A lysine is the residue to look at first on this face of the target, bacterial glycerol-3-phosphate cytidylyltransferase. It sits on a helix, its charge reaches toward the binder, and two acids were waiting for it in the starting design, an 86-residue minibinder. Every structure and binding effect described here was computed from structural models; none was measured in a lab.

Target sequence: MYKIGYTQGVFDMFHIGHLKLINRAKKQCETLIVGVNSDNLVKKYKKKTPVIGELERAEIVRNLKSVDECIIVSTLDKVELCNKYQFDVVFIGDDWKGNKRWIQTEKDLEKCGKGVKVVYLPYTPNISSTILRSEKHCIKQV

Starting binder: SDEHQAEIVRLAEELERLARRRGDRYGLLFPLMAQMARDADDPEDLRAVLQLTRRMARPGGKAFESTLKKLDDVHRRMRRDNGDDQ

A model of the two together, with the target as the first chain:
């Protein structure tokens, strides 16, 4: 059981897969902080505007019982975030396991504070609906 | 069961209709919550969706609250049928 956990995502067109991931993360930490990517952050990396604005996306997330703190973030740099929010673990879907950026992020986080862990959680794909299927591209910017 | 699922789908459609009539920011957000209710495959997930919906609901929505109570009743019946509650 970690003290402070962190997970980050766009959470555009919020769906049951997002809910399951957050609930799984909360089971492994006492306090869960969730970062919601700002509209500008998504635009910077994907050249797309999310369907749901950042304030509304954050409102959904902050109202989940498993979420102890919700922040709107403008960076993907997990070291910068760990220095500010002092979390002990980052949770991410296991579809990222082996990804080169996340391998480097794991190494960088080992040097942050007392050593921040990365935990890969079972990835739950989008549950079928026409609207929710367009969400998959936004999940890539965690 | 299929009967519980059909009832959830109908009530979720009612929630979506009521949210759209309000014409505010909840008009976009509650269809997402209705879809999550339809996609919930066990009582724990449905409970989490209902809790989220209540926390986001504005006071004074009598028809909206009535529909949520009907979904609460479906949730309780699902738990009883699965042996989770008694």
């Amino acid at each position: 059981m970690y003290k402070i956990g962190y997970t980050q995502g766009v959470f555009d067109m919020f769906h049951i897969g997002h809910l399951k991931l957050i609930n799984r993360a909360k089971k492994q930490c006492e306090t869960l902080i969730v970062g919601v990517n700002s509209d500008n952050l998504v635009k910077k990396y994907k050249k797309k505007t999310p369907v749901i604005g950042e304030l509304e996306r954050a409102e959904i997330v902050r109202n989940l019982k498993s979420v102890d703190e919700c922040i709107i973030v403008s960076t993907l740099d997990k070291v910068e975030l760990c220095n500010k929010y002092q979390f002990d673990v980052v949770f991410i879907g296991d579809d990222w396991k082996g990804n080169k950026r996340w391998i480097q992020t794991e190494k960088d986080l080992e040097k942050c504070g007392k050593g921040v862990k990365v935990v890969y959680l079972p990835y739950t794909p989008n549950i079928s609906s026409t609207i929710l299927r367009s969400e998959k591209h936004c999940i890539k910017q965690v | 069961s299929d009967e519980h699922q059909a009832e959830i789908v109908r009530l979720a459609e009612e929630l979506e209709r009521l949210a759209r009539r309000r014409g505010d920011r909840y008009g976009l957000l509650f269809p997402l919550m209705a879809q999550m209710a339809r996609d919930a495959d066990d009582p724990e997930d449905l409970r989490a969706v209902l809790q989220l919906t209540r926390r986001m609901a504005r006071p004074g929505g009598k028809a909206f609250e009535s529909t949520l109570k009907k979904l609460d009743d479906v949730h309780r019946r699902m738990r009883r049928d699965n042996g989770d509650d008694q």

That lysine is the target's Lys20. In the starting model the binder's Asp41 and Asp45 both formed salt bridges with it. Nearby, binder Ala48 packed against target Leu19. Binder Leu28, Leu29, Leu32 and Met36, all on helix 2, covered a greasy strip that included the target's Met13, Phe14, Ile16, Ile52 and Ile60. At the far end, binder Leu52, Arg55 and Met56 on helix 3 gathered around target Asn63, and binder Arg25 paired with target Glu59. Each candidate below changed the parent, meaning the best design up to that point.

**Candidate 1: positions 26, 45, 55 and 56**

The mutations were tyrosine 26 to phenylalanine, aspartate 45 to alanine, arginine 55 to proline and methionine 56 to histidine. In the parent, Tyr26 only grazed target Glu59, while Asp45 held target Lys20. The Arg55 side chain hydrogen-bonded to the backbone of target Asn63, and Met56 packed on target Glu59, Ile60 and Asn63.

The combined substitution was predicted to reduce affinity for the target by a large margin, so the parent stayed. The model did not settle on a trustworthy arrangement, leaving no new contacts to read. One likely factor is that alanine has no charge to offer the lysine, but the four changes were never separated.

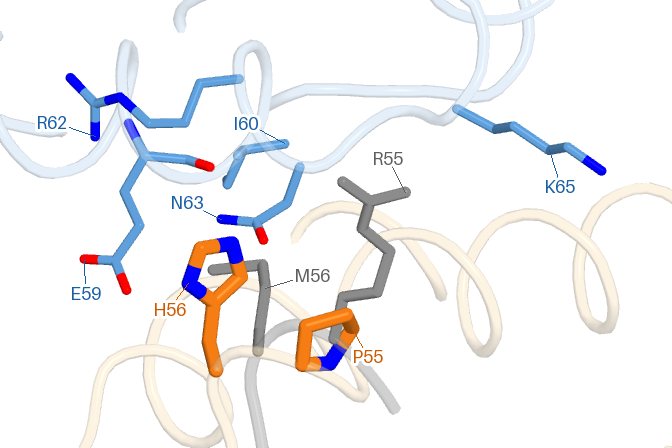
Methionine 56 to histidine and arginine 55 to proline, laid onto the earlier design's pose, with the old side chains gray, the new ones orange and target residues including Glu59, Ile60 and Asn63 blue. The close-ups each come from a single predicted structure, whose polar contacts are dashed; only those that persist from model to model count as bonds in the text.

**Candidate 2: positions 48 and 51**

Here alanine 48 became serine and glutamine 51 became aspartate, both on helix 3. Ala48 packed on target Leu19; Gln51 made only slight contact with target Lys65.

Carrying both mutations, the binder was probably stronger than the parent, and it became the new parent. Ser48 kept the packing on target Leu19 and added a hydrogen bond to target Asn23, while Asp51 touched Lys65 as lightly as before. A small polar side chain probably suits a spot between a leucine and an asparagine, though the pair was tested together.

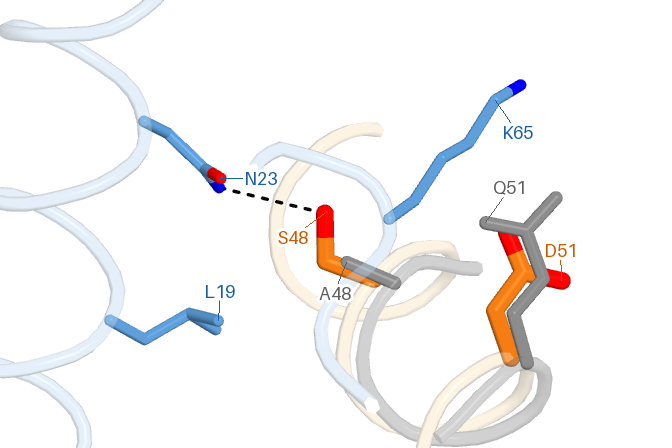
Alanine 48 to serine and glutamine 51 to aspartate, shown with target Leu19, Asn23 and Lys65.

**Candidate 3: positions 32, 36, 48 and 55**

The mutations were leucine 32 to valine, methionine 36 to tyrosine, serine 48 to tyrosine and arginine 55 to histidine. Leu32 packed on target Met13, and Met36 on target Phe14, His15 and Ile16. Ser48 had its new contacts with target Leu19 and Asn23, and Arg55 now packed on target Lys65 as well as Asn63.

If these four are applied to the binder, the prediction is that binding will go down a great deal. The parent was kept. No reliable pose emerged; tyrosine's bulk at 48, where serine fitted closely, may be part of the reason.

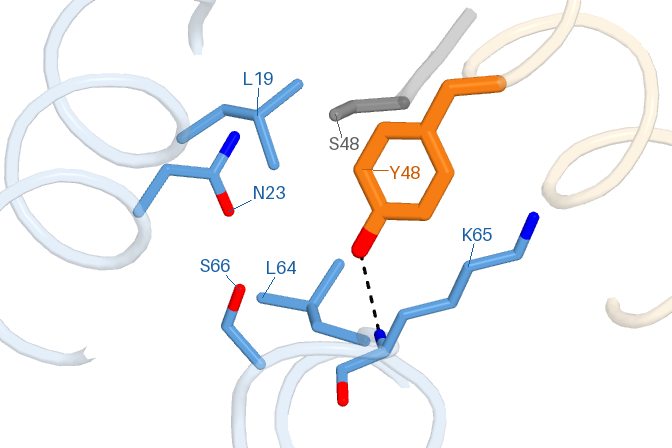
Serine 48 to tyrosine, shown with target residues including Leu19, Asn23 and Leu64.

**Candidate 4: positions 18 and 39**

Leucine 18 to alanine fell on helix 1, away from any steady target contact. Aspartate 39 to tyrosine fell at the interface, on helix 2, where Asp39 packed on target Ile16.

Together, the mutations likely disfavored complex formation, a plain predicted loss rather than a severe one, and neither was carried forward. Tyr39 packed on target Ile127 and Ser128 instead of Ile16. The larger aromatic ring probably traded one contact surface for another without profit, although the change at 18 could also have contributed.

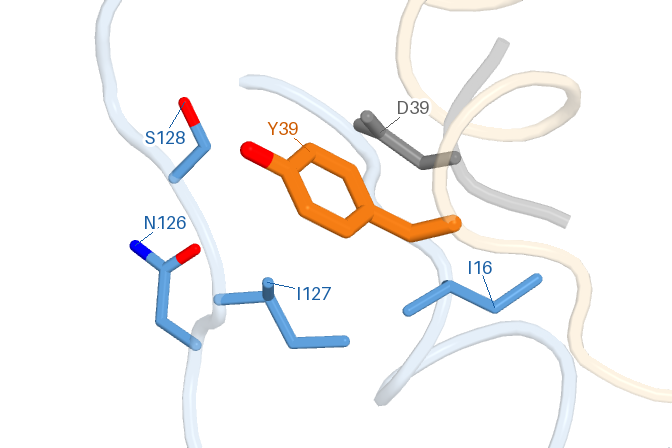
Aspartate 39 to tyrosine, shown with target Ile16, Asn126, Ile127 and Ser128.

**Candidate 5: positions 35, 45, 55 and 56**

The mutations were glutamine 35 to methionine, aspartate 45 to glutamate, arginine 55 to leucine and methionine 56 to valine. Gln35 hydrogen-bonded to and packed on target Ser128. Asp45, Arg55 and Met56 held target Lys20, the Asn63 backbone and the Glu59–Ile60–Asn63 patch, respectively.

This combined substitution was predicted to reduce affinity for the target drastically, and the parent stood. The interface could not be modelled with confidence. Leucine cannot replace arginine's polar contact with Asn63, which may have counted here, but no single mutation can be blamed.

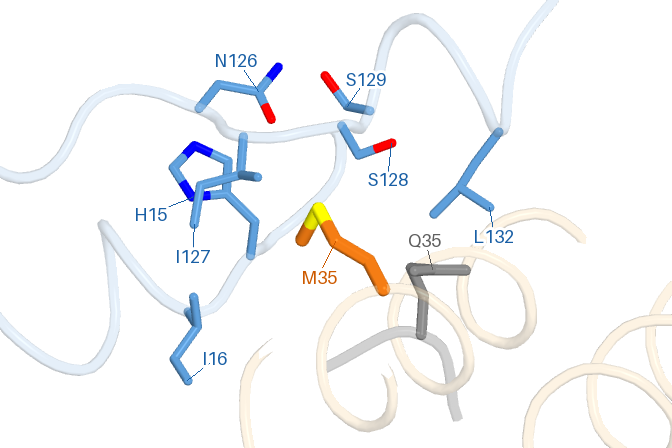
Glutamine 35 to methionine, shown with target residues including Ile127, Ser128 and Leu132.

**Candidate 6: positions 44 and 55**

Glutamate 44 to arginine and arginine 55 to serine were both on helix 3. Glu44 formed a salt bridge with target Lys27; Arg55 gripped target Asn63 and packed on Lys65.

Carrying both, the binder was probably far weaker than the parent, which remained in place. No dependable pose was returned. Arginine at 44 would set positive charge against the positive Lys27, a likely source of trouble, though the loss of Arg55 came with it.

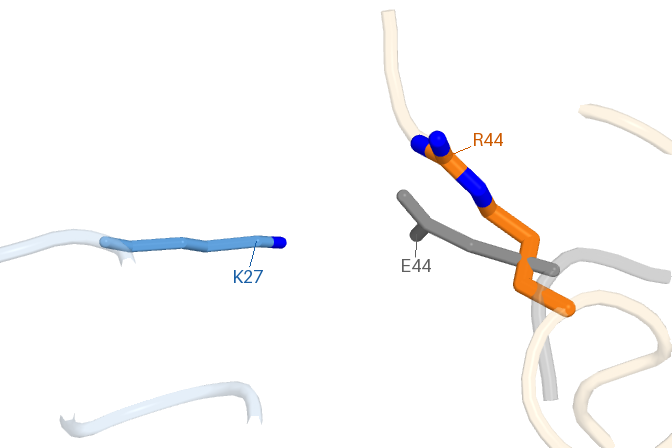
Glutamate 44 to arginine, laid onto the earlier design's pose, with target Lys27.

**Candidate 7: positions 45 and 48**

Aspartate 45 became tyrosine and serine 48 became arginine. Asp45 packed on and formed a salt bridge with target Lys20, and Ser48 sat against target Leu19 while hydrogen-bonding to Asn23.

If this pair is applied to the binder, binding is expected to go down steeply; the parent was retained. The contacts could not be read with any confidence. The swap removed a negative charge near Lys20 and added a positive one close by, which probably suited this lysine-bearing helix poorly.

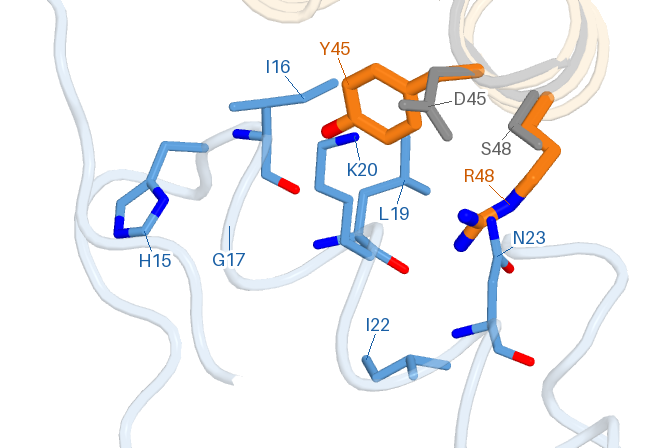
Aspartate 45 to tyrosine and serine 48 to arginine, laid onto the earlier design's pose, with target residues including Leu19, Lys20 and Asn23.

**Candidate 8: positions 44 and 55**

This time glutamate 44 became leucine and arginine 55 became glutamine. The parent's contacts were again the salt bridge to target Lys27 and the arginine's hold on target Asn63 and Lys65.

The pair likely disfavored complex formation, with a large predicted drop, and was not kept. The model gave no firm pose. Leucine does not repel Lys27 as arginine might, but it cannot pair with it either, and glutamine is shorter than arginine and uncharged.

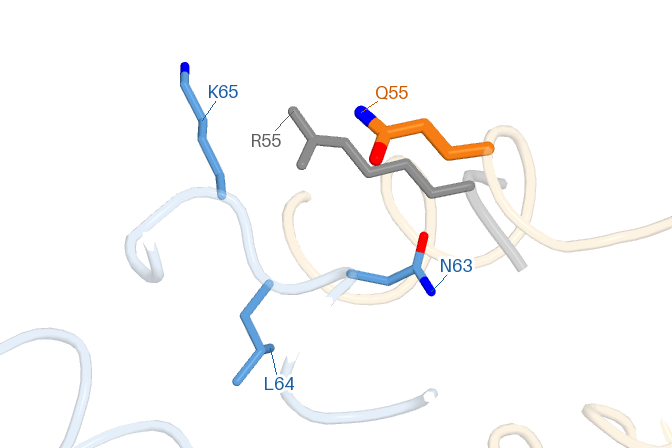
Arginine 55 to glutamine, laid onto the earlier design's pose, with target Asn63, Leu64 and Lys65.

**Candidate 9: positions 48 and 55**

The mutations were serine 48 to tyrosine and arginine 55 to proline. Ser48 touched target Leu19 and Asn23; Arg55 held the backbone of target Asn63.

This double substitution was predicted to reduce affinity for the target severely, leaving the parent unchanged. Once more the binding arrangement was too uncertain to interpret. Proline tends to disrupt helices and lacks arginine's reach, so it was probably a poor fit within helix 3, with the bulky Tyr48 a second suspect.

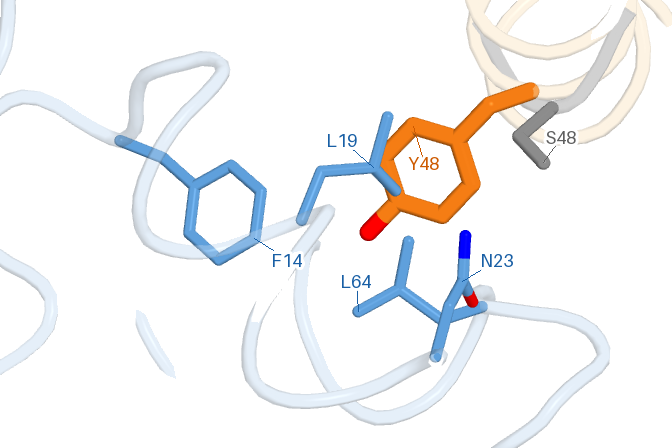
Serine 48 to tyrosine, laid onto the earlier design's pose, with target Phe14, Leu19, Asn23 and Leu64.

**Candidate 10: positions 26, 32, 52 and 55**

Tyrosine 26 became alanine, leucine 32 methionine, and leucine 52 and arginine 55 both proline. Tyr26 brushed target Glu59, Leu32 packed on target Met13, Leu52 packed on target Ile60, Asn63 and Leu64, and Arg55 held target Asn63.

Carrying these four, the binder was probably much weaker than the parent, which was kept. The pose was readable but had shifted. Met32 reached target Met13, Ile52 and Ile60, yet Pro52 lost its contacts and Pro55 barely met Asn63. Binder Arg54 gained hydrogen bonds to the backbone of target Arg62 and Val67, while Met36, Ser48 and Met56 each lost some packing. Two prolines in one helix are the likeliest disturbance.

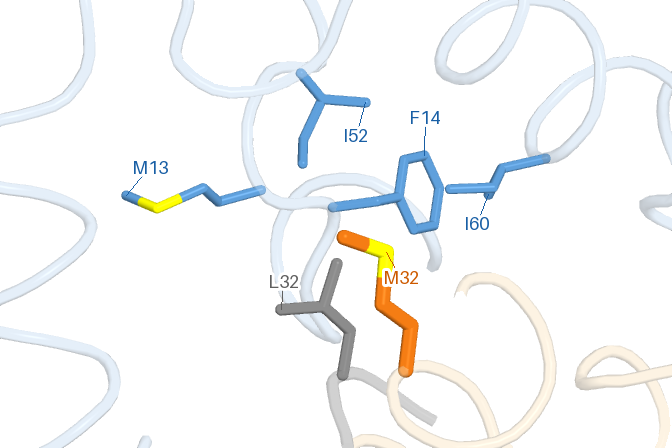
Leucine 32 to methionine, shown with target Met13, Phe14, Ile52 and Ile60.

**Candidate 11: positions 29, 32, 36 and 55**

The mutations were leucine 29 to asparagine, leucine 32 to phenylalanine, methionine 36 to tyrosine and arginine 55 to glutamate. Leu29 packed on target Ile52, Glu56 and Ile60; Leu32 on Met13; Met36 on Phe14, His15 and Ile16. Arg55 held target Asn63.

If all four are applied to the binder, binding is predicted to go down heavily, so the parent survived. No credible pose was available. Asparagine is a polar replacement facing two isoleucines, one plausible cause among several.

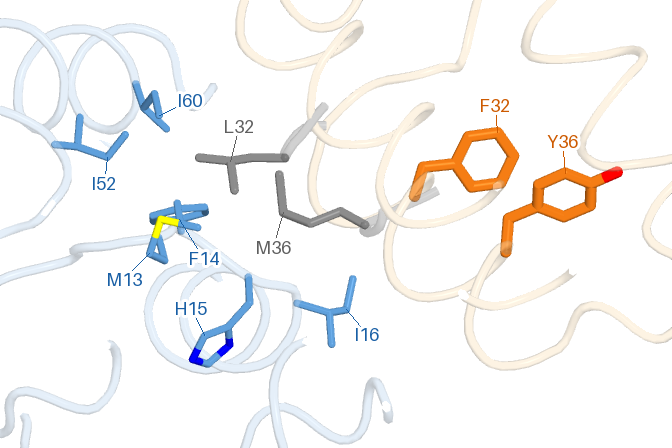
Methionine 36 to tyrosine and leucine 32 to phenylalanine, laid onto the earlier design's pose, with target residues including Met13, Phe14 and Ile16.

**Candidate 12: positions 35 and 52**

Glutamine 35 became asparagine and leucine 52 became phenylalanine. Gln35 hydrogen-bonded to target Ser128, and Leu52 packed on target Ile60, Asn63 and Leu64.

The two mutations likely disfavored complex formation, again by a wide predicted margin, and were dropped. Phe52 kept all three of its neighbors, and Asn35 moved to target Thr130. Binder Tyr26 gained a hydrogen bond to target Glu59, but Leu29 lost its packing on Glu56 and Arg55 its packing on Asn63. The larger phenylalanine may have crowded its surroundings; the contacts alone do not account for so large a drop.

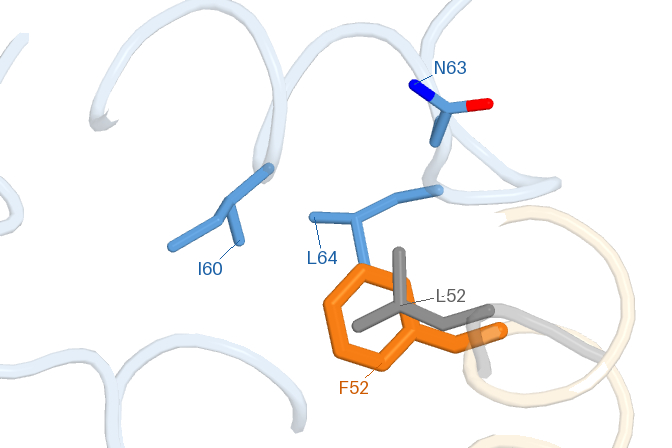
Leucine 52 to phenylalanine, shown with target Ile60, Asn63 and Leu64.

**Candidate 13: positions 31 and 58**

Proline 31 to valine was on helix 2, and arginine 58 to glutamate in a loop. Neither original residue touched the target steadily.

The paired substitution was predicted to enhance affinity for the target, and this design became the parent. Val31 and Glu58 made no steady target contacts either. The one gain was a hydrogen bond from binder Tyr26 to target Glu59. Valine removes a proline from a helix, which may have helped the binder's own fold, but the contacts do not settle it.

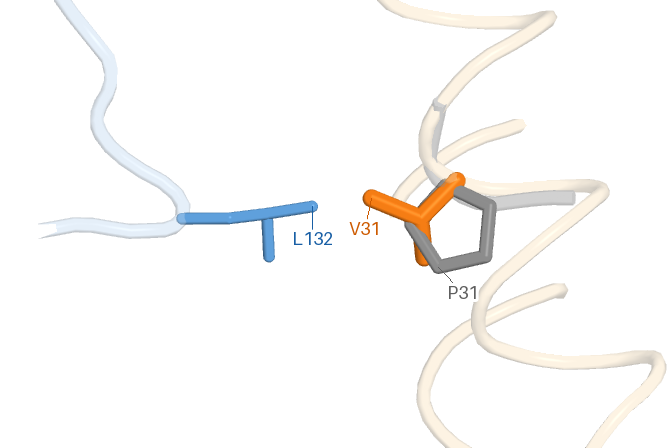
Proline 31 to valine, shown with target Leu132.

**Candidate 14: positions 25, 29, 38 and 49**

The mutations were arginine 25 to asparagine, leucine 29 to arginine, arginine 38 to asparagine and valine 49 to tryptophan. Arg25 formed salt bridges with target Glu56 and Glu59, Leu29 packed on target Glu56 and Ile60, Arg38 hydrogen-bonded to target Thr130, and Val49 lightly touched target Ile16 and Leu19.

Carrying this set, the binder was probably far weaker than the parent, which held its place. The modelled pose was not dependable. Asparagine carries no charge to pair with the two glutamates, a likely contributor among four simultaneous changes.

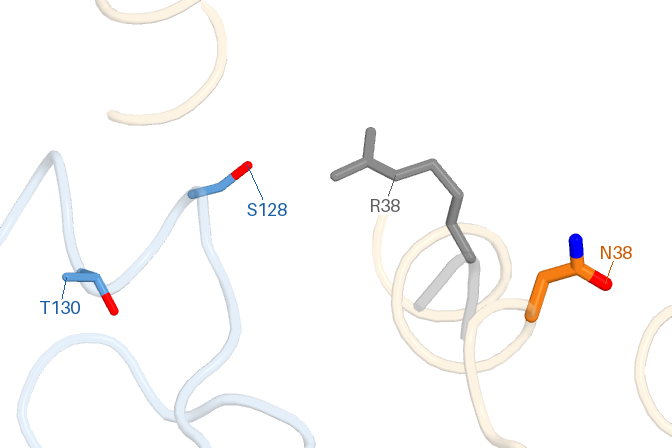
Arginine 38 to asparagine, shown with target Ser128 and Thr130.

**Candidate 15: positions 4, 26, 35 and 42**

Histidine 4 became isoleucine, tyrosine 26 arginine, glutamine 35 arginine and aspartate 42 glutamate. His4 was away from the target. Tyr26 hydrogen-bonded to and packed on target Glu59, Gln35 skimmed target Thr130 and Leu132, and Asp42 formed a salt bridge with target Lys20.

If these four are applied to the binder, binding is predicted to go up; all were carried into the new parent. Arg26 formed a salt bridge with target Glu59, while Arg25 gave up its own pairing with that residue. Leu29 lost its packing on Ile60, Glu42 only grazed Lys20, and Ile4 and Arg35 had no steady target contact. Positive charge facing a glutamate is the likeliest benefit, but the set was not dissected.

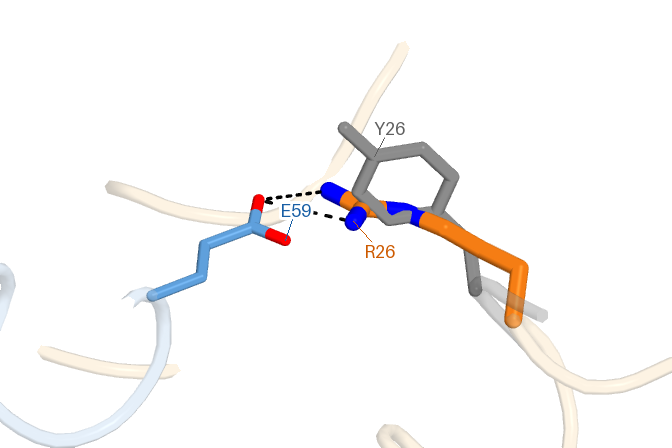
Tyrosine 26 to arginine, shown with target Glu59.

**Candidate 16: positions 39, 41, 42 and 48**

The mutations were aspartate 39 to leucine, aspartate 41 to tyrosine, glutamate 42 to tyrosine and serine 48 to phenylalanine. Asp39 packed on target Ile16, Asp41 formed a salt bridge with target Lys20, Glu42 barely reached the same lysine, and Ser48 contacted target Leu19 and Asn23.

Together they likely disfavored complex formation, with a large predicted loss, and the parent stayed. No pose could be trusted. Three acids disappeared close to Lys20, which probably weakened the charge match, while Phe48 added bulk where serine had been.

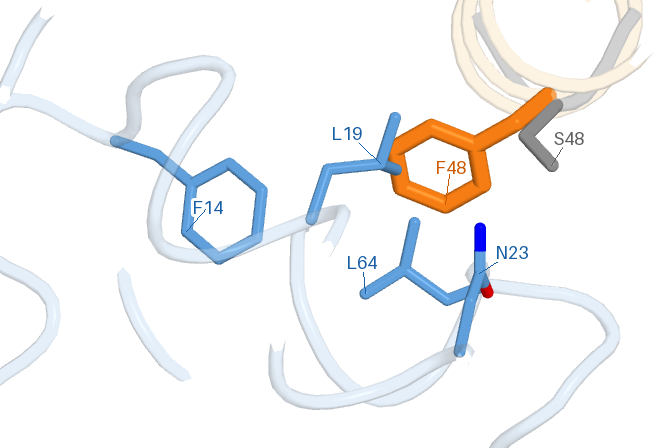
Serine 48 to phenylalanine, laid onto the earlier design's pose, with target Phe14, Leu19, Asn23 and Leu64.

**Candidate 17: positions 32, 35, 45 and 55**

Leucine 32 became proline, arginine 35 glutamine, aspartate 45 glutamate and arginine 55 glutamine. Leu32 packed on target Met13, Arg35 had no steady contact, Asp45 held target Lys20, and Arg55 held target Asn63 and packed on Lys65.

The combined substitution was predicted to reduce affinity for the target greatly, so the parent was not replaced. Glu45 kept the packing and salt bridge with Lys20. Pro32, however, only brushed target Phe14, Gln55 barely met Asn63, and Gln35 lightly touched target Arg133. Binder Leu28 and Leu29 lost their packing on Ile52, and Ser48 its hydrogen bond to Asn23. Proline within helix 2 is a likely culprit, alongside the loss of Arg55.

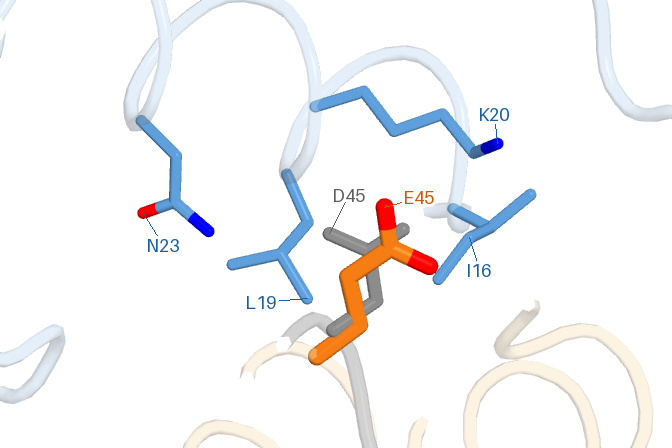
Aspartate 45 to glutamate, shown with target Ile16, Leu19, Lys20 and Asn23.

**The best design and what this target wants**

The overall best was the parent from candidate 15, carrying the mutations of candidates 2, 13 and 15. It was predicted to bind far more strongly than the starting design, with a confidently modelled interface.

Final binder: SDEIQAEIVRLAEELERLARRRGDRRGLLFVLMARMARDADEPEDLRSVLDLTRRMAEPGGKAFESTLKKLDDVHRRMRRDNGDDQ

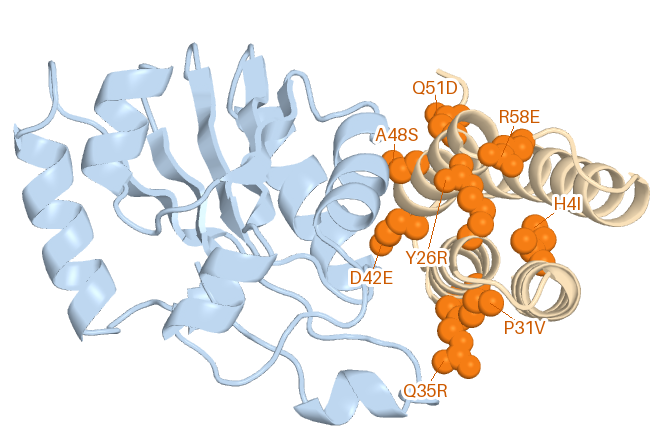
The whole final complex, with the target pale blue, the binder pale orange and the side chains that differ from the start as orange spheres.

The predictions favor acids facing the target's lysines: Asp41 and Asp45 for Lys20, Glu44 for Lys27. Glutamate at 45 kept the Lys20 contact, but only in a design that lost overall, so it remains unproven. Across the interface, arginines at 25 and 26 suit target Glu56 and Glu59.

Between these charged ends, the predictions favor keeping the flexible, greasy side chains Leu28, Leu29, Leu32, Met36, Leu52 and Met56 over target Met13, Phe14, Ile16, Ile52 and Ile60. Every replacement tried at 29, 32, 36, 52 or 56 sat in a losing design, always with other mutations. Position 48 appears to want something small and polar: serine reached both Leu19 and Asn23, whereas tyrosine, phenylalanine and arginine all appeared in designs predicted to be far weaker.

Arg55 is best left alone. Proline, histidine, leucine, serine, glutamine and glutamate all accompanied large predicted losses, and none offers arginine's long, positively charged side chain beside target Asn63. No trial isolated that position, so the case is consistent rather than closed. It also seems wise to avoid putting prolines into the contacting helices, and to remember that changes away from the interface, as at 31 and 58, can coincide with predicted gains that contacts do not explain.